The target is a helix-turn-helix transcriptional regulator from Bacillaceae.

Target sequence: MAYRIGKCLLTDRLRQIGMTQQQLAEKMGVSKQQVNRWCNDRQGMTMETAKNIASLVGLNCSDELYEWKRIPSRN

Starting binder, a nanobody numbered sequentially along the chain shown: EVQLVESGGGLVQAGGSLRLFCAASGFTLSTRGTAWLRQAPGKRREWVALINPGGSTYYADSVKDRFTISRDNAKNTVSLQMNSLKPEDTAIYFCARIKSSGRYLWGQGTQVTVSS

Structure prediction before any mutation:
């Protein structure tokens, strides 16, 4: 049983709470361009980054920042 | 049935204080993040504050150090203490629950009016 990372959901999570990409960037201490790269799947998050973003957007855990695809096991 | 109900809004002079409440029925608030948003006439709804399930709090820069979000798990409520109010804080205030499915649960809002 394995999982593969899917689409980043950060745009949707920000919309849920009314937070802008600029506001998240300020709270994370990064550029708005960096937030945009995460939102558009141009760059993945580190585990530390994902945990901090999840905290800032009110998620229970960081895996809610991404879709996940289940990959069938062989035999 | 699940609901969020905001209360505590009203008219206050600049420099004054108000405390808003968000009460949940049909579910437990502490299991997910709760945010306060506001919408002034002619403007889009904007984020004000958030308390996450672990109790950490975050604020928009425009309200930092003036507003305090807190949660009372025994009463299943979230509150927003608003101090040093300014006319630009005038808005309808909403509480919102963050949901795993991406859907929003919002209350009907409570009006806050700050006169100069």
């Amino acid at each position: 049983m394995a999982y593969r990372i899917g689409k980043c959901l950060l745009t949707d999570r920000l919309r849920q709470i009314g937070m802008t990409q600029q506001q998240l960037a300020e709270k994370m201490g990064v550029s708005k361009q960096q937030v945009n790269r995460w939102c558009n799947d141009r760059q993945g998050m580190t585990m530390e980054t994902a945990k901090n973003i999840a905290s800032l957007v009110g998620l229970n855990c960081s895996d809610e920042l991404y879709e996940w695809k289940r990959i069938p096991s062989r035999n | 049935e699940v609901q969020l109900v905001e209360s505590g809004g009203g008219l206050v002079q600049a420099g004054g204080s108000l405390r808003l409440f968000c009460a949940a029925s049909g579910f437990t608030l502490s299991t997910r993040g709760t945010a306060w948003l506001r919408q002034a006439p002619g403007k889009r709804r904007e984020w004000v504050a958030l308390i996450n399930p672990g109790g950490s709090t975050y604020y928009a820069d425009s309200v930092k150090d003036r507003f305090t979000i807190s949660r009372d798990n025994a009463k299943n409520t979230v509150s927003l203490q608003m101090n040093s109010l300014k006319p630009e804080d005038t808005a309808i205030y909403f509480c919102a629950r963050i949901k795993s499915s991406g859907r929003y649960l919002w209350g009907q809002g409570t009006q806050v009016t700050v006169s100069s």

Every structure and every effect described here was computed, by comparing how a structure prediction model scored each interface, and none was measured in a lab.

## Trial 1: R32->I

A change was made to the binder in CDR1: R32->I. The predicted outcome for binding was an improvement, and the variant became the working design. R32 had formed a salt bridge with the target's E64, while I32 made no steady contact of its own. The gains appeared in CDR2, where the binder's N52 now packed on G58 and its P53 on L59 and N60. Losing a charge pair usually costs something, so the new packing may have more than made up for it.

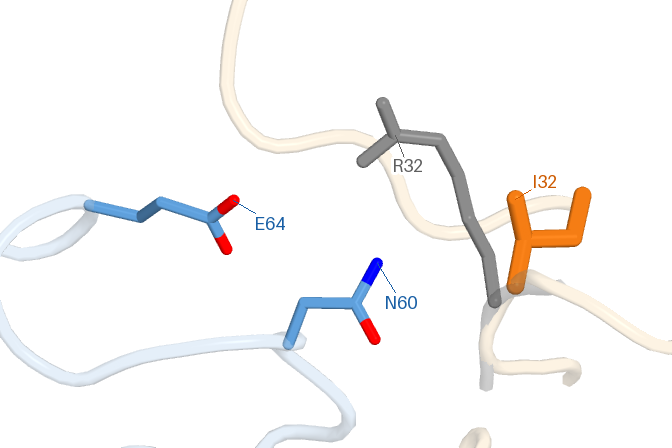
R32->I in the binder, with the old side chain in gray, the new one in orange and the target's N60 and E64 in blue. Dashes in these pictures mark polar contacts in a single prediction; the text counts only contacts that most of the models share.

## Trial 2: Y58->S + S100->N

Predicted affinity class for Y58->S + S100->N: severely compromised. The working design stayed as it was. In CDR2, Y58 had hydrogen-bonded to the target's S55 and packed on S55 and L56; S58 only grazed L56. In CDR3, N100 kept the backbone hydrogen bond to R13 and added a further one to that residue, along with packing on it. The likelier weak point is therefore serine, too small to replace tyrosine's packing, though the two mutations were not tested apart.

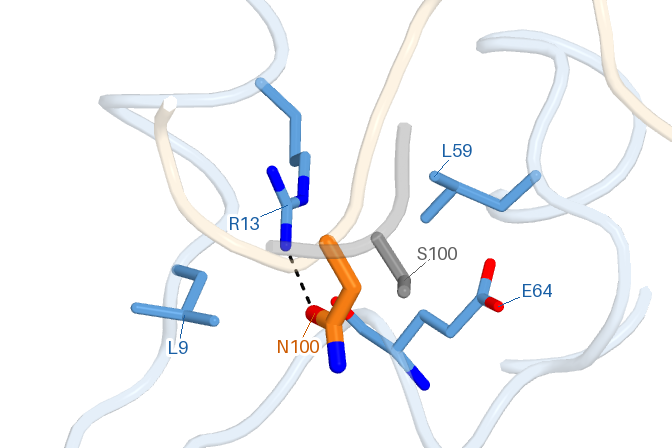
S100->N in the binder, with the target's L9, R13, L59 and E64.

## Trial 3: I32->R + G33->P + I98->F

The I32->R + G33->P + I98->F variant's predicted affinity for the target decreased sharply, and the mutations were dropped. The model could not place this variant reliably, so its new contacts can't be read. Beforehand, I32 had no steady contact, G33 lightly touched the target's G58, and I98 in CDR3 packed on I17 and G58. Arginine had already been tolerated at position 32 in the starting binder, so proline's rigidity or phenylalanine's bulk may be the greater problem. Nothing here separates them.

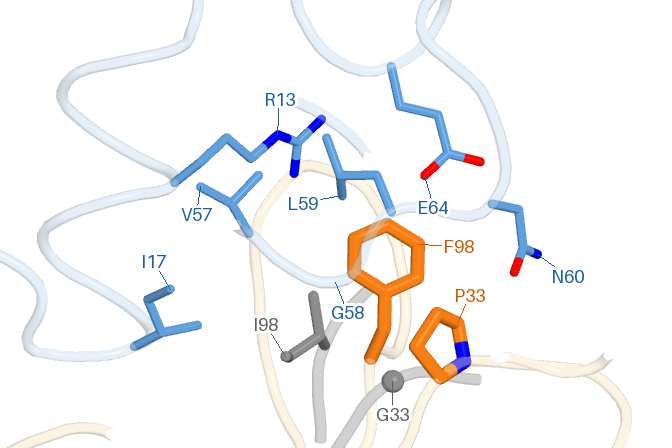
I98->F and G33->P in the binder, with the target's R13, I17, V57, G58, L59, N60 and E64.

## Trial 4: S56->N + G102->S

It was S56->N + G102->S whose consequences were computed next: predicted binding improved, and both mutations were carried forward. The contacts say little about why. In CDR2, S56 had no steady contact and N56 merely brushed the target's S55. In CDR3, position 102 had no steady contact either before or after the change.

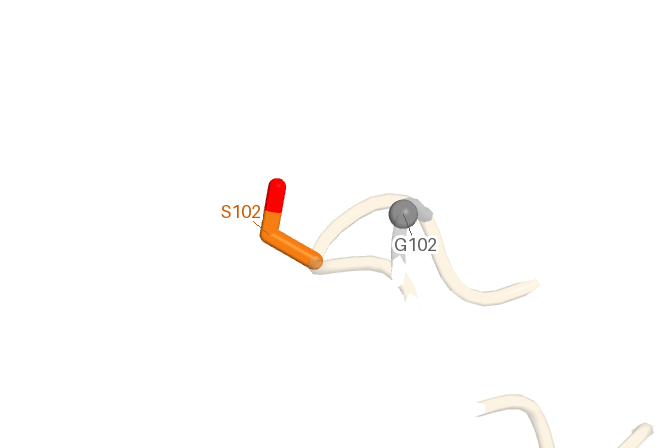
G102->S in the binder, with the old binder laid onto the new pose and no target residue close enough to be drawn.

## Trial 5: T28->I + N52->T

A pair of changes was made to the binder: T28->I + N52->T. The predicted outcome for binding was a steep decline, and the working design was kept. T28, in CDR1, had no steady contact. N52, in CDR2, had more to lose: its side chain hydrogen-bonded to S55 of the target, including that residue's backbone, and packed on G58. The variant gave no dependable pose, so the fate of those contacts is unknown, as is each mutation's share of the loss.

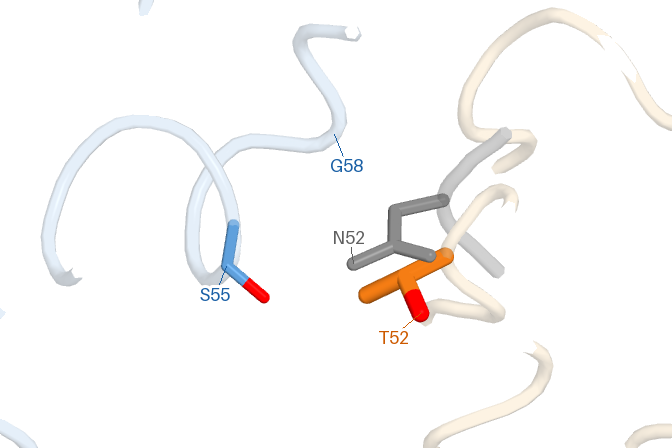
N52->T in the binder, with the target's S55 and G58.

## Trial 6: I32->Y + P53->Y + I98->P

Predicted affinity class for I32->Y + P53->Y + I98->P: improved. All three mutations joined the working design. Y32 gained packing on the target's N60. Y53 kept only N60 from P53's earlier contacts with G58, L59 and N60. P98 exchanged I17 for L59 while staying on G58. Around them, the binder's R45 side chain reached the backbone of Q16, S101 formed a backbone hydrogen bond to R13, and S102 packed on L9. A35 and L50 both lost their packing on I17. The new polar contacts may have outweighed that loss, but no single mutation can take the credit.

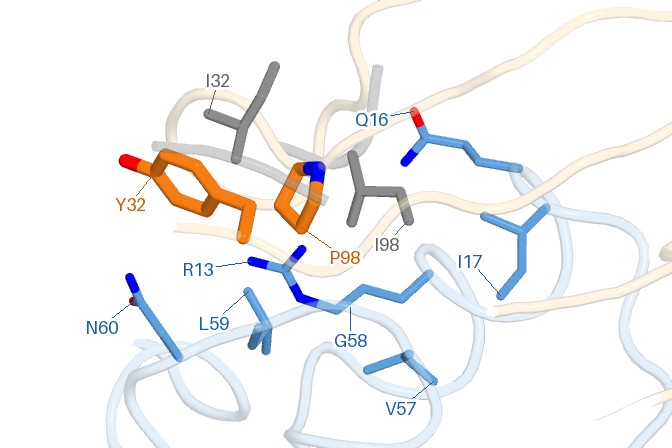
I98->P and I32->Y in the binder, with the target's R13, Q16, I17, V57, G58, L59 and N60.

## Trial 7: S101->T + Y104->I

The S101->T + Y104->I variant's predicted affinity for the target decreased greatly, so neither mutation was kept. Both sit in CDR3. T101 held the backbone hydrogen bond to R13 and added one to Q16. Y104 had packed on the target's R13, Q16 and I17, with its backbone bonded to Q16 and its side chain bonded to the backbone of V57. I104 packed only on R15 and Q16. Isoleucine has no hydroxyl to reach V57, which probably hurt, even though Y32 picked up new contacts with L59 and E64.

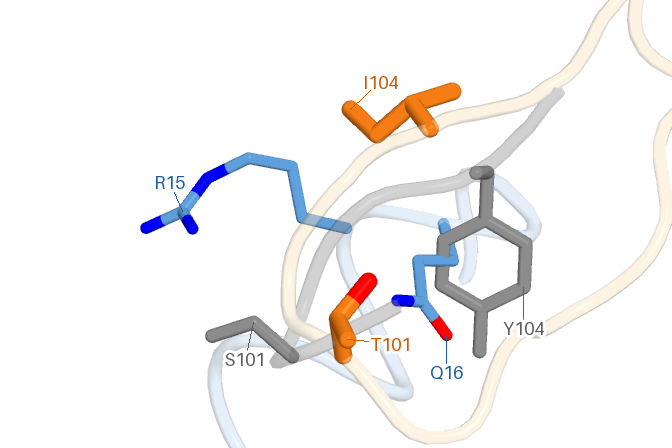
Y104->I and S101->T in the binder, with the old binder laid onto the new pose and the target's R15 and Q16.

## Trial 8: A35->V + S102->G

It was A35->V + S102->G whose effect was examined here: predicted binding improved, and the pair was carried forward. A35, in CDR1, had no steady contact, whereas V35 packed on the target's I17. G102 lost S102's packing on L9 but kept the backbone hydrogen bond to Q16. Nearby, K99 and R103 gained backbone hydrogen bonds to R13 as S101 lost its own. Valine's larger hydrophobic side chain suits I17, a plausible part of the gain, though the mutations came together.

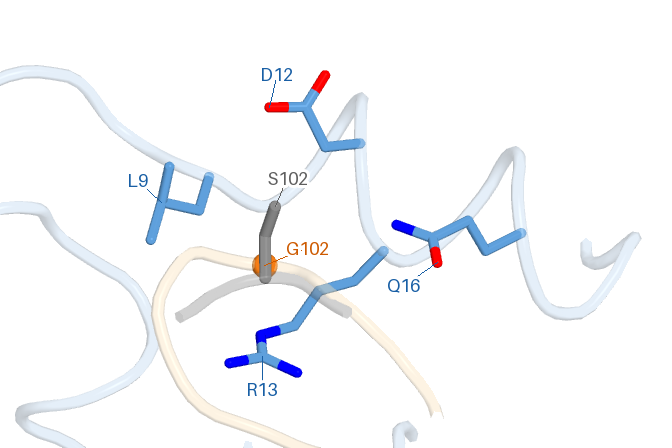
S102->G in the binder, with the target's L9, D12, R13 and Q16.

## Trial 9: V35->Q + Y58->K + Y59->F

Three changes were made to the binder: V35->Q + Y58->K + Y59->F. The predicted outcome for binding was a decline, and the working design stood. Locally, little seemed lost. Q35 still packed on the target's I17 and added side-chain hydrogen bonds to the backbone of L56 and V57; K58 still packed on L56; F59 kept its backbone hydrogen bond to K27. In CDR3, however, G102 and Y104 lost their backbone hydrogen bonds to Q16, which may account for the drop. The three mutations can't be ranked.

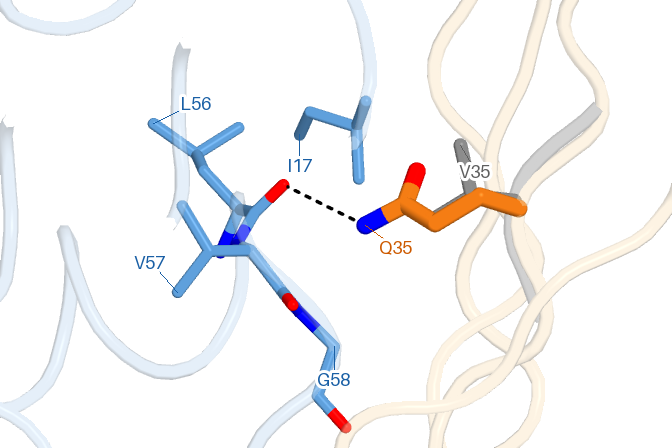
V35->Q in the binder, with the target's I17, L56, V57 and G58.

## Trial 10: N52->T + S101->G

Predicted affinity class for N52->T + S101->G: essentially unaltered. The working design was retained. By this stage N52 only grazed the target's S55, and T52 did the same. S101 lightly touched L9, R13 and E64, as did G101. With so little contact at either position, there was probably little to lose.

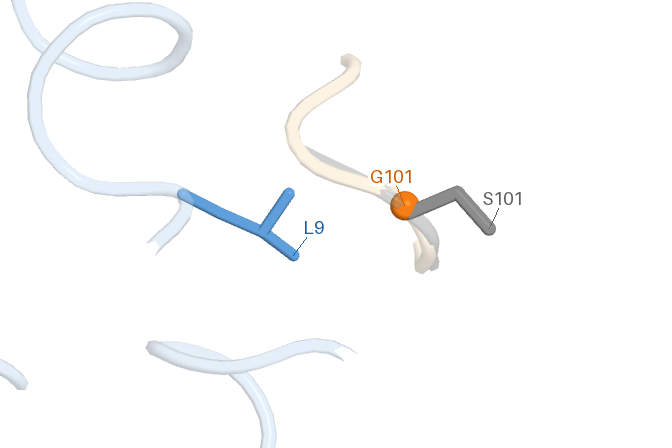
S101->G in the binder, with the target's L9.

## Trial 11: T31->S + Y104->L

The T31->S + Y104->L variant's predicted affinity for the target fell steeply, and it was set aside. In CDR1, S31 preserved the backbone hydrogen bond to N60. In CDR3, L104 packed on Q16 alone, without tyrosine's contacts to R13, I17 and V57. Other backbone bonds disappeared too, between the binder's G33 and G58, W47 and I17, and R103 and R13. Leucine is hydrophobic but has neither an aromatic ring nor a hydroxyl, a likely reason for the loss.

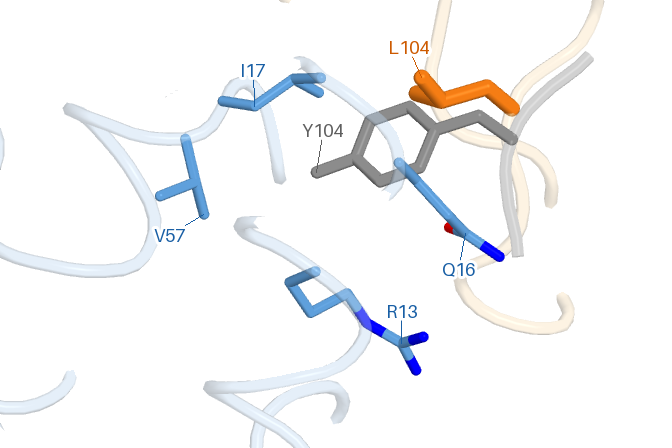
Y104->L in the binder, with the target's R13, Q16, I17 and V57.

## Trial 12: Y104->R

It was Y104->R, on its own, whose consequences were computed: predicted binding worsened greatly, and the working design remained. R104 packed on the target's Q16 but lost the contacts with R13 and I17 and the hydrogen bonds to Q16 and V57. The binder's R45 also let go of the Q16 backbone. Arginine is long and polar, but it can't supply tyrosine's aromatic ring, which may be what this spot needs.

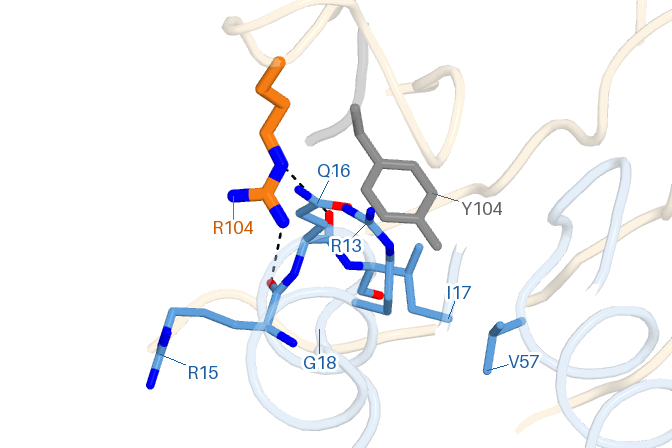
Y104->R in the binder, with the target's R13, R15, Q16, I17, G18 and V57.

## Trial 13: P98->W + R103->M

Two changes were made to CDR3: P98->W + R103->M. The predicted outcome for binding was a severe decline, and neither was adopted. P98 had packed on the target's G58 and L59, while R103 had offered a backbone hydrogen bond to R13. No trustworthy pose emerged to show what replaced them. Tryptophan is far bulkier than proline and may not have fitted, but the pair leaves that unproven.

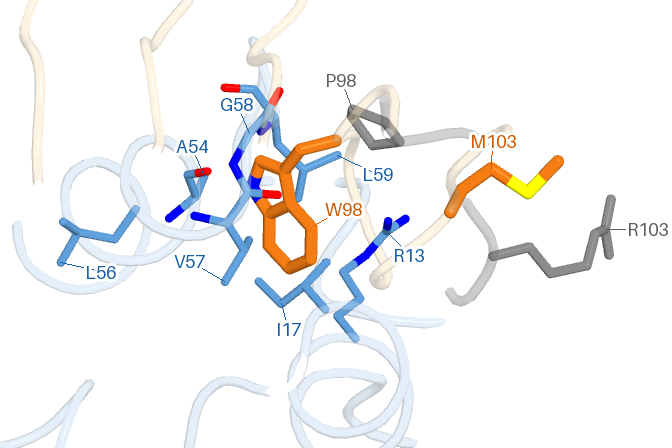
P98->W and R103->M in the binder, with the variant laid onto the earlier design's pose and the target's R13, I17, A54, L56, V57, G58 and L59.

## Trial 14: Y32->W + G33->D

Predicted affinity class for Y32->W + G33->D: heavily compromised. The working design was unchanged. Y32 had only lightly touched the target's G58 and N60, whereas G33 shared a backbone-to-backbone hydrogen bond with G58. The model again found no pose it could trust. Aspartate puts a charged side chain where glycine had none, which may have disturbed that close approach, though tryptophan's part can't be excluded.

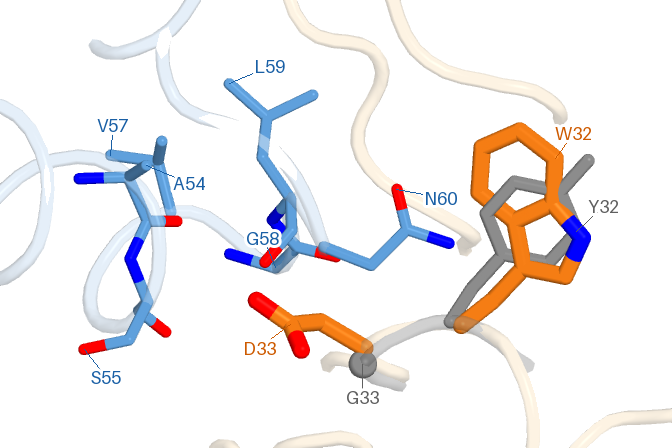
G33->D and Y32->W in the binder, with the variant laid onto the earlier design's pose and the target's A54, S55, V57, G58, L59 and N60.

## Trial 15: N52->K + Y58->L

The N52->K + Y58->L variant's predicted affinity for the target was roughly maintained, and the working design was kept. K52 gained a hydrogen bond to S55 and packed on it, where N52 had only brushed past. L58 held on to L56 and also packed on K27. Leucine is large and hydrophobic enough to cover L56, which may explain why tyrosine's loss was tolerated.

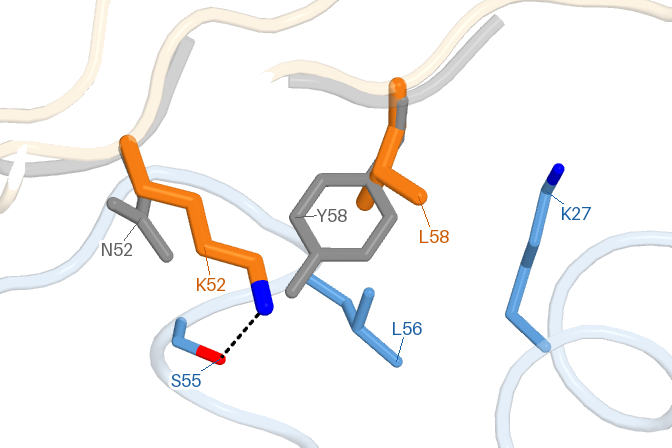
Y58->L and N52->K in the binder, with the target's K27, S55 and L56.

## Trial 16: N52->A + G102->W

It was N52->A + G102->W whose effect was computed last: predicted binding held about level, so the working design stayed in place. A52 grazed S55 much as N52 had. W102 packed on the target's L9, D12 and Q16 but gave up the backbone hydrogen bond to Q16. S101 gained a backbone bond to R13, while K99 and R103 lost theirs. The new packing and the lost hydrogen bonds may roughly have cancelled out.

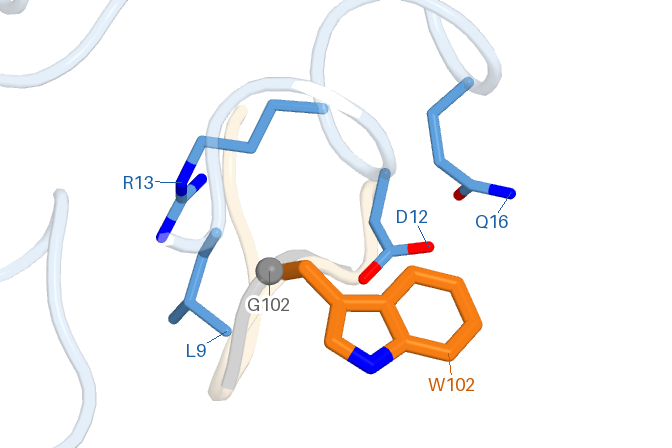
G102->W in the binder, with the target's L9, D12, R13 and Q16.

## The final design

The best design overall was the one reached in trial 8, with a large predicted improvement over the start. It differs from the starting binder by R32->Y, A35->V, P53->Y, S56->N and I98->P; position 102 ended as glycine again.

Final binder: EVQLVESGGGLVQAGGSLRLFCAASGFTLSTYGTVWLRQAPGKRREWVALINYGGNTYYADSVKDRFTISRDNAKNTVSLQMNSLKPEDTAIYFCARPKSSGRYLWGQGTQVTVSS

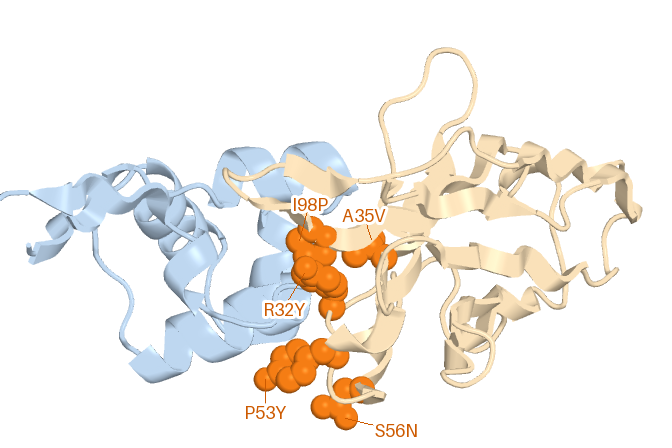
The whole final complex, with the target in pale blue, the binder in pale orange and the side chains that differ from the start as orange spheres.

## What this target wants from a binder

The predictions favor a tyrosine at position 104 above all. It packs on R13, Q16 and I17 and hydrogen-bonds to Q16 and V57. Isoleucine, leucine and arginine each came with a large predicted loss, and arginine was tested alone.

Around it, they favor modest hydrophobic side chains facing I17, G58 and L59. Valine at 35 came in with a gain, and glutamine there with a loss. Position 98 accepted isoleucine or proline, while phenylalanine and tryptophan appeared only in variants that failed. Position 58 seems to need enough bulk to cover L56: tyrosine and leucine served, serine did not, and lysine remains unclear. All of these carry the doubt of mutations made together.

Glycine looks safest at 33, beside G58, since proline and aspartate both appeared in failed combinations. At 32, the salt bridge to E64 proved dispensable: isoleucine alone beat arginine, and tyrosine arrived with a later gain. Position 52 tolerated several side chains once its contacts were slight, and 102 accepted glycine, serine or tryptophan.

Finally, the predictions favor keeping the CDR3 backbone close to R13 and Q16, where much of the hydrogen bonding lies, and avoiding bulky changes that might push it away.